Editing a nanobody against TlpA

A tryptophan sits on a loop just ahead of the paired cysteines of TlpA, a thiol:disulfide interchange protein from an unclassified Ferrovum. Its broad ring is the landmark of the site, which also includes nonpolar, acidic and basic residues on neighboring loops.

The target sequence, possibly one domain of the protein, is: MRNLILILVLYCVITNIYASDEGEKAPTFNAKLFSGQEVDNNTYRNQVLLINFWASWCEPCRNELPAIAEYEKRHFQDGFRVLSISMDDKSDLSKAQNIIKQFGFDNASIHNSDFQSFGRVWRIPLSYLIDRNGMIVKSEWYTNDGFTVNLLEKNVTPLLKR

The starting nanobody is: QVQLVETGGGLVQPGGSLKLSCAASGSISGFLSFGWYRQAPGKQRELVATMIGKDYTYSEDSVKGRFTISRDNAKNTVYLQMNSLKPEDTAVYYCNAAGASSPDDEYWGQGTQVTVSS

Backbone model:
Amino acid sequence: MRNLILILVLYCVITNIYASDEGEKAPTFNAKLFSGQEVDNNTYRNQVLLINFWASWCEPCRNELPAIAEYEKRHFQDGFRVLSISMDDKSDLSKAQNIIKQFGFDNASIHNSDFQSFGRVWRIPLSYLIDRNGMIVKSEWYTNDGFTVNLLEKNVTPLLKR
Amino acid sequence: QVQLVETGGGLVQPGGSLKLSCAASGSISGFLSFGWYRQAPGKQRELVATMIGKDYTYSEDSVKGRFTISRDNAKNTVYLQMNSLKPEDTAVYYCNAAGASSPDDEYWGQGTQVTVSS
Repeated sequence: MRNLILILVLYCVITNIYASDEGEKAPTFNAKLFSGQEVDNNTYRNQVLLINFWASWCEPCRNELPAIAEYEKRHFQDGFRVLSISMDDKSDLSKAQNIIKQFGFDNASIHNSDFQSFGRVWRIPLSYLIDRNGMIVKSEWYTNDGFTVNLLEKNVTPLLKR
Repeated sequence: QVQLVETGGGLVQPGGSLKLSCAASGSISGFLSFGWYRQAPGKQRELVATMIGKDYTYSEDSVKGRFTISRDNAKNTVYLQMNSLKPEDTAVYYCNAAGASSPDDEYWGQGTQVTVSS
């Protein structure tokens, strides 16, 4: 009798050993876009948001931007948005702007943004996917081969139908 | 492979200051980011301060205004300046470096003890 109770409690505890911050409310953030517009969590309320950290000197980052842009173009009216955050040093901001202006994203520099509550950006490319309710669906998200439109259709489009 | 060695820890009175050093065995100019973490006994390791590139730094709310991360590329060293120390700052402090030759590269130091006597 005592041993069955212990086993049941252990089963309940074990089910969460691989937990992450996915499923949690996204931390607060704000950014001043290169356009001068200020954005924050409330700006993207009731939308699915991809926050994408990149840099002008990061070839893998640049290589995936066209797929992200094509996916946003397809699903903008479905409530999908991209916020791209350049990790470039201040001296390279014009290079970053020249690259990113082609893609039609909301675009900002880390130097005019506050993502401190998201923790450390330890690599790039790195993304967060946030659903319509402001909940993190993908945390520190990246792939070895970069994002493709097909990968985004598989992982993001189901959230747009909710 | 890069090795990180923290120094500068020790015993200090409340209100005092310490400067931690994280010496790298190789060039730090190629790293994307540096972090200082701390771990108090019986607690999880927590981020204290971050530096991305050479221009972006931030400190966690509990230490904001008191702790500052910086770097000296010529010495291949990252620093944590710790001012107005409190007993709750007592912990082992770890240096972390990431994103050098591969986006997935991550390196940790062995840690240095900081003790703030009450």

All structures and outcomes here come from comparing computed models of the interface, and none is measured. Numbering runs sequentially along each chain, without an antibody scheme. Edits are always in the binder, and each mutant is compared with the reference, the best design so far, beginning with the starting nanobody.

What does Y56R do in the binder's CDR2 loop? It scores below the reference. The tyrosine rests against the target's Ile110, whereas the arginine mutant cannot be placed reliably. A flexible, charged side chain is probably a poor substitute for a ring against this nonpolar neighbor.

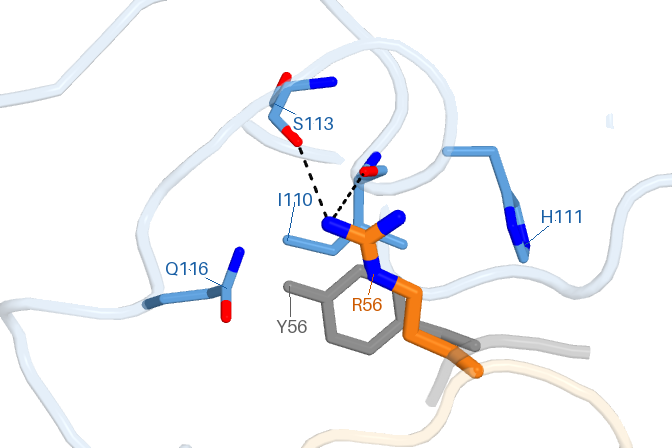
Y56R near the target's Ile110, His111 and Gln116, with the old side chain gray, the new one orange and target residues blue. Dashes in these pictures mark polar contacts in a single prediction; only those that persist from model to model count as bonds in the text.

How does the same exchange fare two positions along, as Y58R? It is predicted to be tolerated, with no clear change. The tyrosine lies against the target's Gln116 and hydrogen bonds to its backbone. Arginine does both and adds the same interactions with the target's Gly119. Backbone bonding can apparently be supplied by either side chain, and the reference keeps tyrosine.

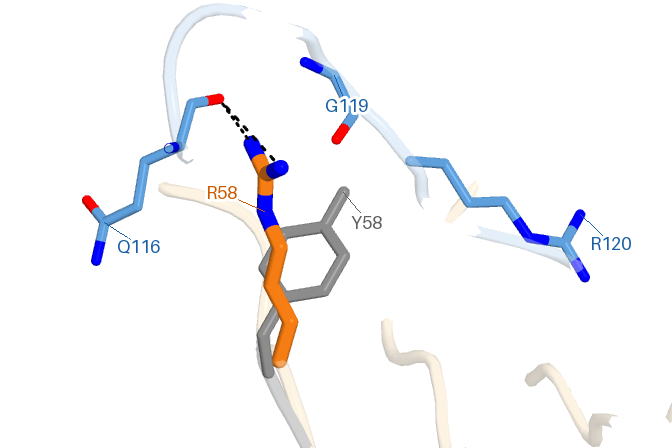
Y58R beside the target's Gln116, Gly119 and Arg120.

What follows from I52M, also in CDR2? The edit is a predicted loss. Isoleucine nestles against the target's Met87 and Val121, and with methionine the model finds no dependable arrangement. Both are hydrophobic, so the patch may need the compact, branched shape of isoleucine.

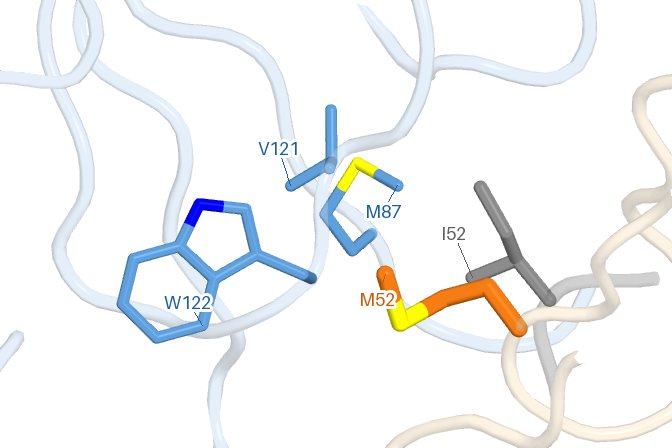
I52M with the target's Met87, Val121 and Trp122.

What happens when D55F puts a ring in place of a CDR2 acid? It is predicted to destabilize the complex. The aspartate sits against the target's Asp89, despite their like charges, and hydrogen bonds to the backbone of the target's Lys90. The mutant's placement is uncertain. Phenylalanine removes the repulsion, but it brings bulk and no hydrogen bonding group to a polar spot, which may cost more.

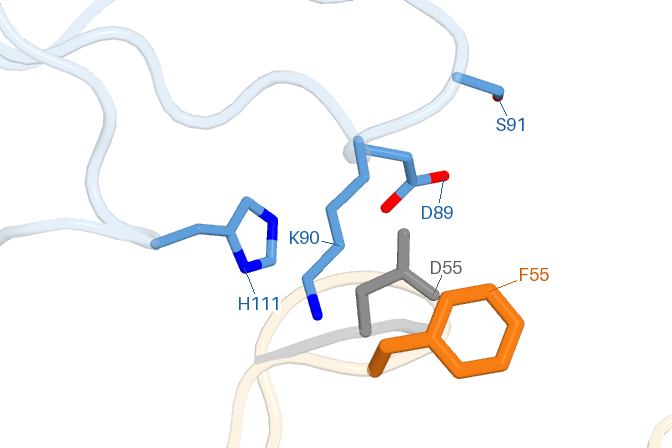
D55F near the target's Asp89, Lys90 and His111.

How does A98V, in CDR3, compare? It scores above the reference and replaces it. Alanine only grazes the target's Trp122, and valine grazes both Trp122 and Arg123. The pose shifts, however, bringing the binder's Leu32, Thr50 and Tyr56 against the target's Cys58, Trp122 and Val121, respectively. The benefit may lie in this reseating more than in the valine's own contacts.

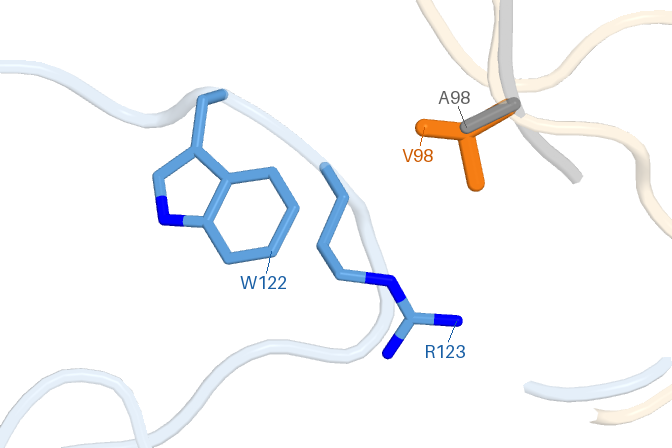
A98V next to the target's Trp122 and Arg123.

What is the effect of lengthening the CDR2 acid with D55E? The result is a predicted gain, and this mutant becomes the reference. Glutamate keeps the aspartate's interactions with the target's Asp89 and Lys90, including the close like charge, and adds a hydrogen bond to the target's His111. The binder's Lys54 loses its packing against the target's Asp89. The extra reach to the histidine plausibly outweighs that.

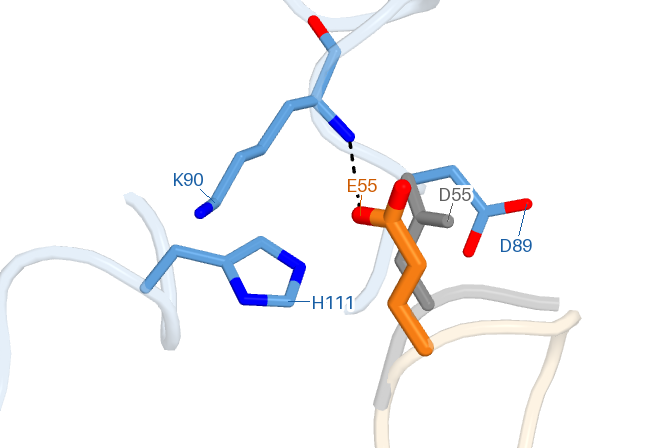
D55E among the target's Asp89, Lys90 and His111.

What comes of S101G in CDR3? It scores about level with the reference and is not kept. Neither residue holds a lasting contact with the target. Nearby, the binder's Pro103 trades the target's Pro60 and Arg123 for Asn144, which the binder's Asp104 leaves. This stretch seems able to rearrange at little cost.

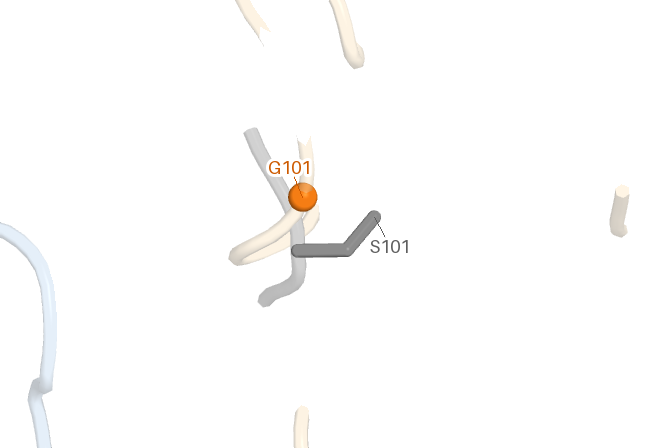
S101G, with no target residue close enough to be drawn.

Where does Y56L leave the design? It falls far below the reference. By now the tyrosine lies against the target's Met87, Ile110 and Val121 and hydrogen bonds to the Val121 backbone. The leucine mutant has no trustworthy pose. Together with the arginine result, this suggests that the position needs tyrosine's combination of a broad ring and a hydroxyl.

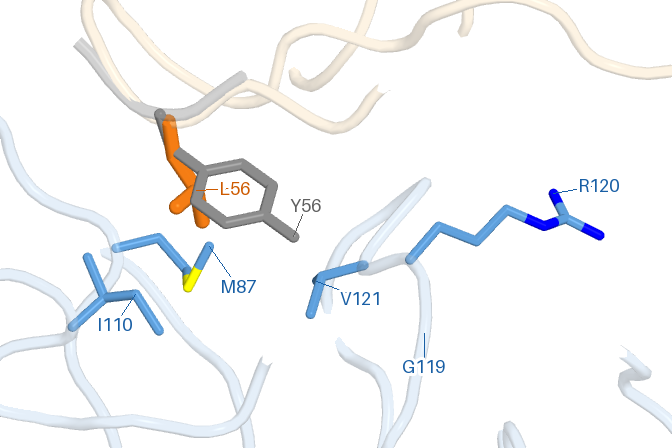
Y56L with the target's Met87, Ile110 and Val121.

What does adding a side chain in CDR2 with G53N do? It is predicted to be severely damaging. The glycine lightly brushes the target's Trp57 and Asp89, and the mutant cannot be docked with confidence. There may be no room for a side chain, or the loop may need a backbone conformation that favors glycine.

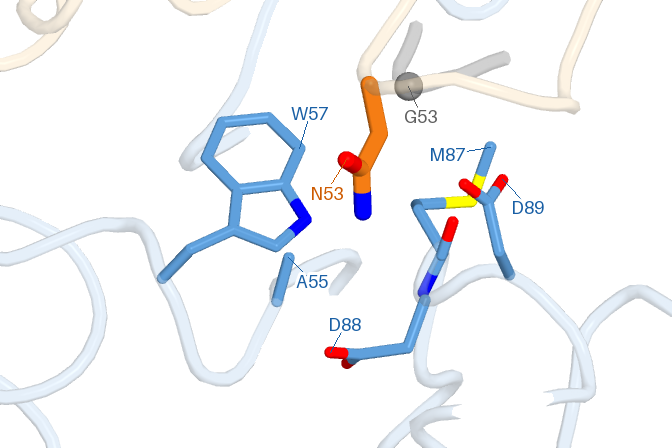
G53N near the target's Trp57, Met87 and Asp89.

How does L32W, in CDR1, turn out? It is a large predicted loss. Leucine sits against the target's Trp57 and Cys58, while the tryptophan mutant has no well-defined placement. Two tryptophans can stack, but here the larger side chain probably crowds the site.

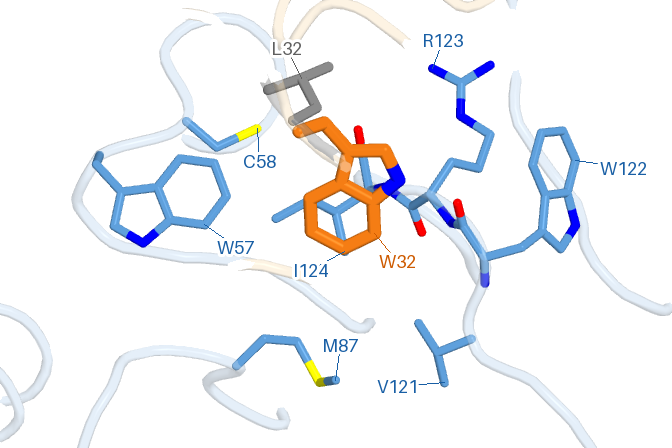
L32W beside the target's Trp57, Cys58 and Ile124.

What is the joint effect of L32A+A100M+S101G? The combination is predicted to be advantageous and becomes the reference. The binder's Ala32 retains only faint contact with the target's Trp57 and Ile124. In CDR3, where Ala100 merely skimmed the target's Pro60, Met100 now lies across Trp57, Cys58 and Pro60. The binder's Gly101 just reaches the target's Arg123. Elsewhere, the binder's Thr50 leaves the target's Trp122, and its Pro103 moves from the target's Pro60 and Arg123 to Tyr142 and Asn144.

Methionine may be taking over a nonpolar surface that leucine vacates. S101G alone made little difference, but the other edits are never separated, so the credit belongs to the set.

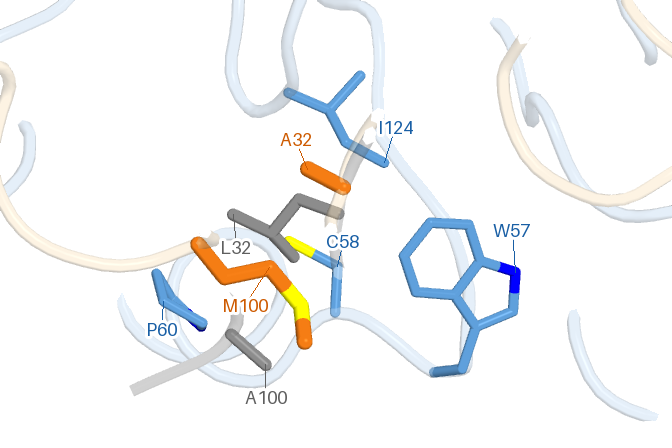
A100M and L32A with the target's Trp57, Cys58, Pro60 and Ile124.

What about a nonpolar side chain in place of the CDR2 glycine, as G53M? It scores far below the reference. Glycine still skims the target's Trp57 and Asp89, and the mutant's pose is unresolved. Since polar and nonpolar replacements both fare badly, space or backbone geometry is a likelier constraint than polarity.

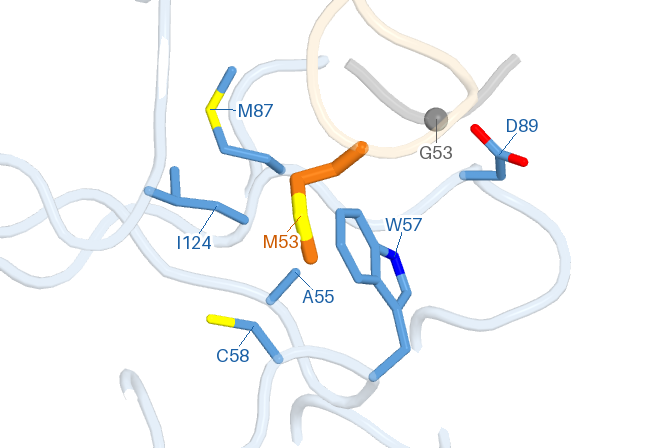
G53M near the target's Trp57, Met87, Asp89 and Ile124.

How does F31Y+I52E+P103G, with an edit in each CDR, compare? It is predicted to destabilize the complex greatly, and no reliable pose emerges. In the reference, the binder's Phe31 grazes the target's Trp57, and its Pro103 meets the target's Tyr142 and Asn144. The binder's Ile52 is surrounded by the target's Trp57, Met87, Val121 and Ile124. Putting a charge in that hydrophobic patch is a reasonable suspect, although the edits cannot be judged individually.

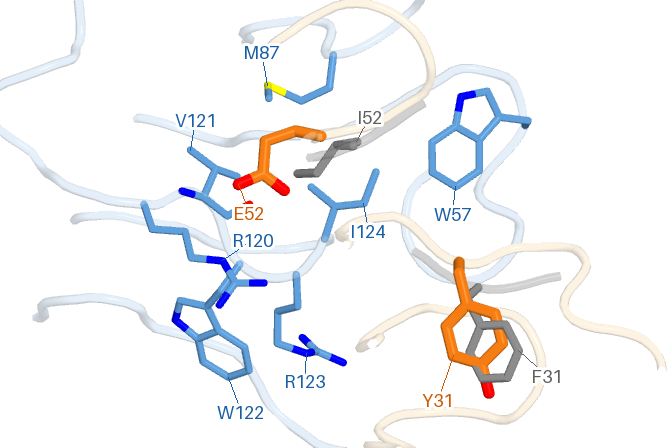
I52E and F31Y with the target's Trp57, Met87, Val121 and Ile124.

What results from S33P+I52V+Y58W? The set is a large predicted loss. In CDR1, the binder's Ser33 hydrogen bonds to the backbone of the target's Trp122, and proline replaces that bond with contact against Arg123. The shorter Val52 keeps the target's Trp57 and Met87 but loses Val121 and Ile124. The binder's Trp58 retains tyrosine's contacts with the target's Gly119 and Arg120 and adds a hydrogen bond to the Gly119 backbone.

Elsewhere, the binder's Phe31 settles against the target's Trp57, its Asp104 forms a salt bridge with the target's Arg123, and its Pro103 leaves the target's Tyr142 and Asn144. The lost serine bond and thinner hydrophobic packing may outweigh the additions, but no single edit can be blamed.

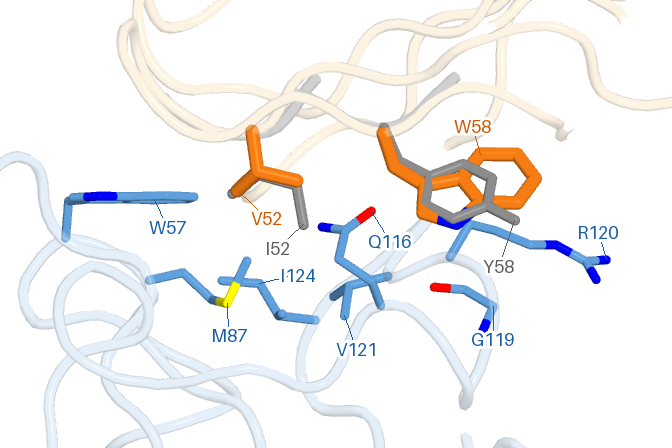
I52V and Y58W with the target's Trp57, Met87, Gly119, Arg120, Val121 and Ile124.

What does F31I do in CDR1? It is predicted to stabilize the complex and is carried forward as the reference. Phenylalanine and isoleucine each make only glancing contact with the target's Trp57, so the contacts do not explain the gain.

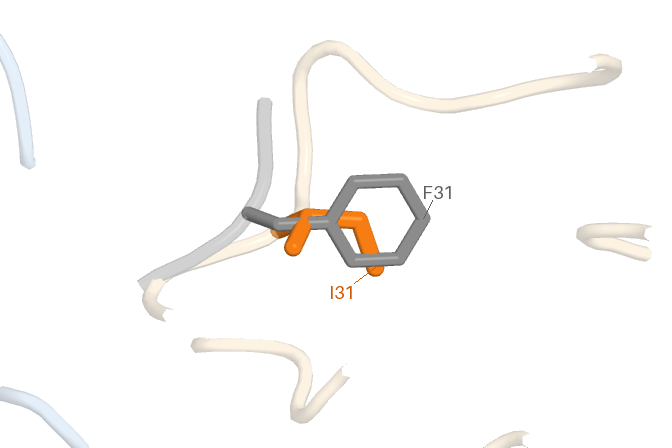
F31I, with no target residue near enough to be shown.

How does S33R fare? It is predicted to be highly damaging. The serine's hydrogen bond to the backbone of the target's Trp122 disappears, and the nanobody adopts a different pose, with the arginine touching the target's Ala69 and bonding to its backbone. A long, positive side chain probably cannot fit where serine does, close to the target's own arginines.

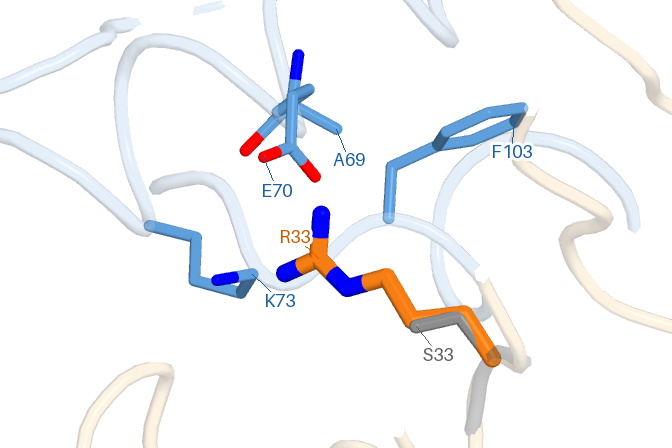
S33R near the target's Ala69, Glu70, Lys73 and Phe103.

What changes with S102Y in CDR3? It is predicted to be tolerated, scoring about the same, and is not adopted. Serine has no persistent partner, while tyrosine leans against the target's Asn144. An added contact at this edge evidently counts for little.

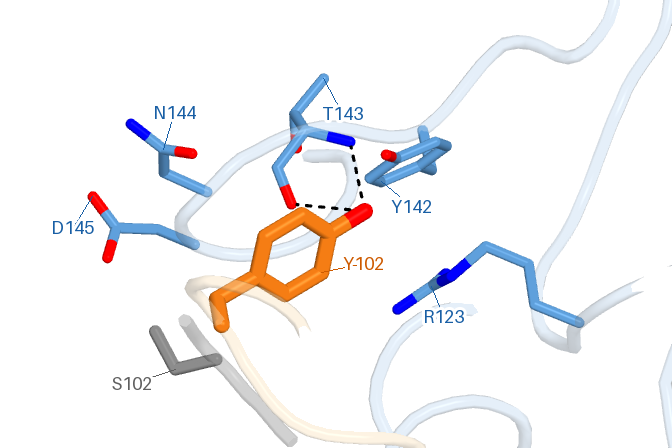
S102Y beside the target's Arg123, Tyr142 and Asn144.

The best design overall carries F31I+L32A+D55E+A98V+A100M+S101G. It scores far above the starting nanobody, and its interface is modelled with confidence.

Its sequence is: QVQLVETGGGLVQPGGSLKLSCAASGSISGIASFGWYRQAPGKQRELVATMIGKEYTYSEDSVKGRFTISRDNAKNTVYLQMNSLKPEDTAVYYCNAVGMGSPDDEYWGQGTQVTVSS

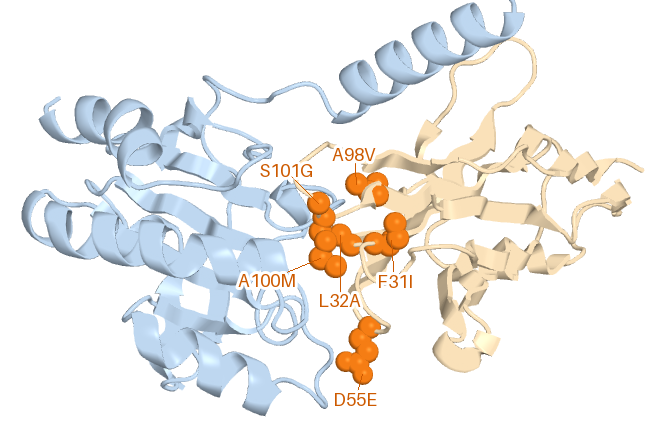
The final complex, with the target pale blue, the binder pale orange and side chains that differ from the start as orange spheres.

The predictions favor a binder whose CDR2 fits closely over the target's hydrophobic patch of Trp57, Met87, Ile110, Val121 and Ile124. That means branched isoleucine at binder position 52, glycine at 53, and tyrosine at 56, which also bonds to the target's backbone. At 55 they prefer glutamate beside the target's Asp89 and Lys90, despite the like charge and although its bond to His111 is not retained in the final model.

Around this core, they favor a small hydrogen bonding serine at binder position 33 and valine at 98, both facing the target's Trp122. Methionine at 100, tested together with alanine at 32, covers the target's Trp57, Cys58 and Pro60, and isoleucine is preferred at 31 for no evident reason. The binder's Leu47, Thr50 and Tyr58 lie against the target's Arg120, while positions 58, 101 and 102 accept the single edits tried. The predictions argue against bulk at 32, 33 or 53, a nonpolar ring at 55, and replacing Ile52 or Tyr56, even with another hydrophobic residue.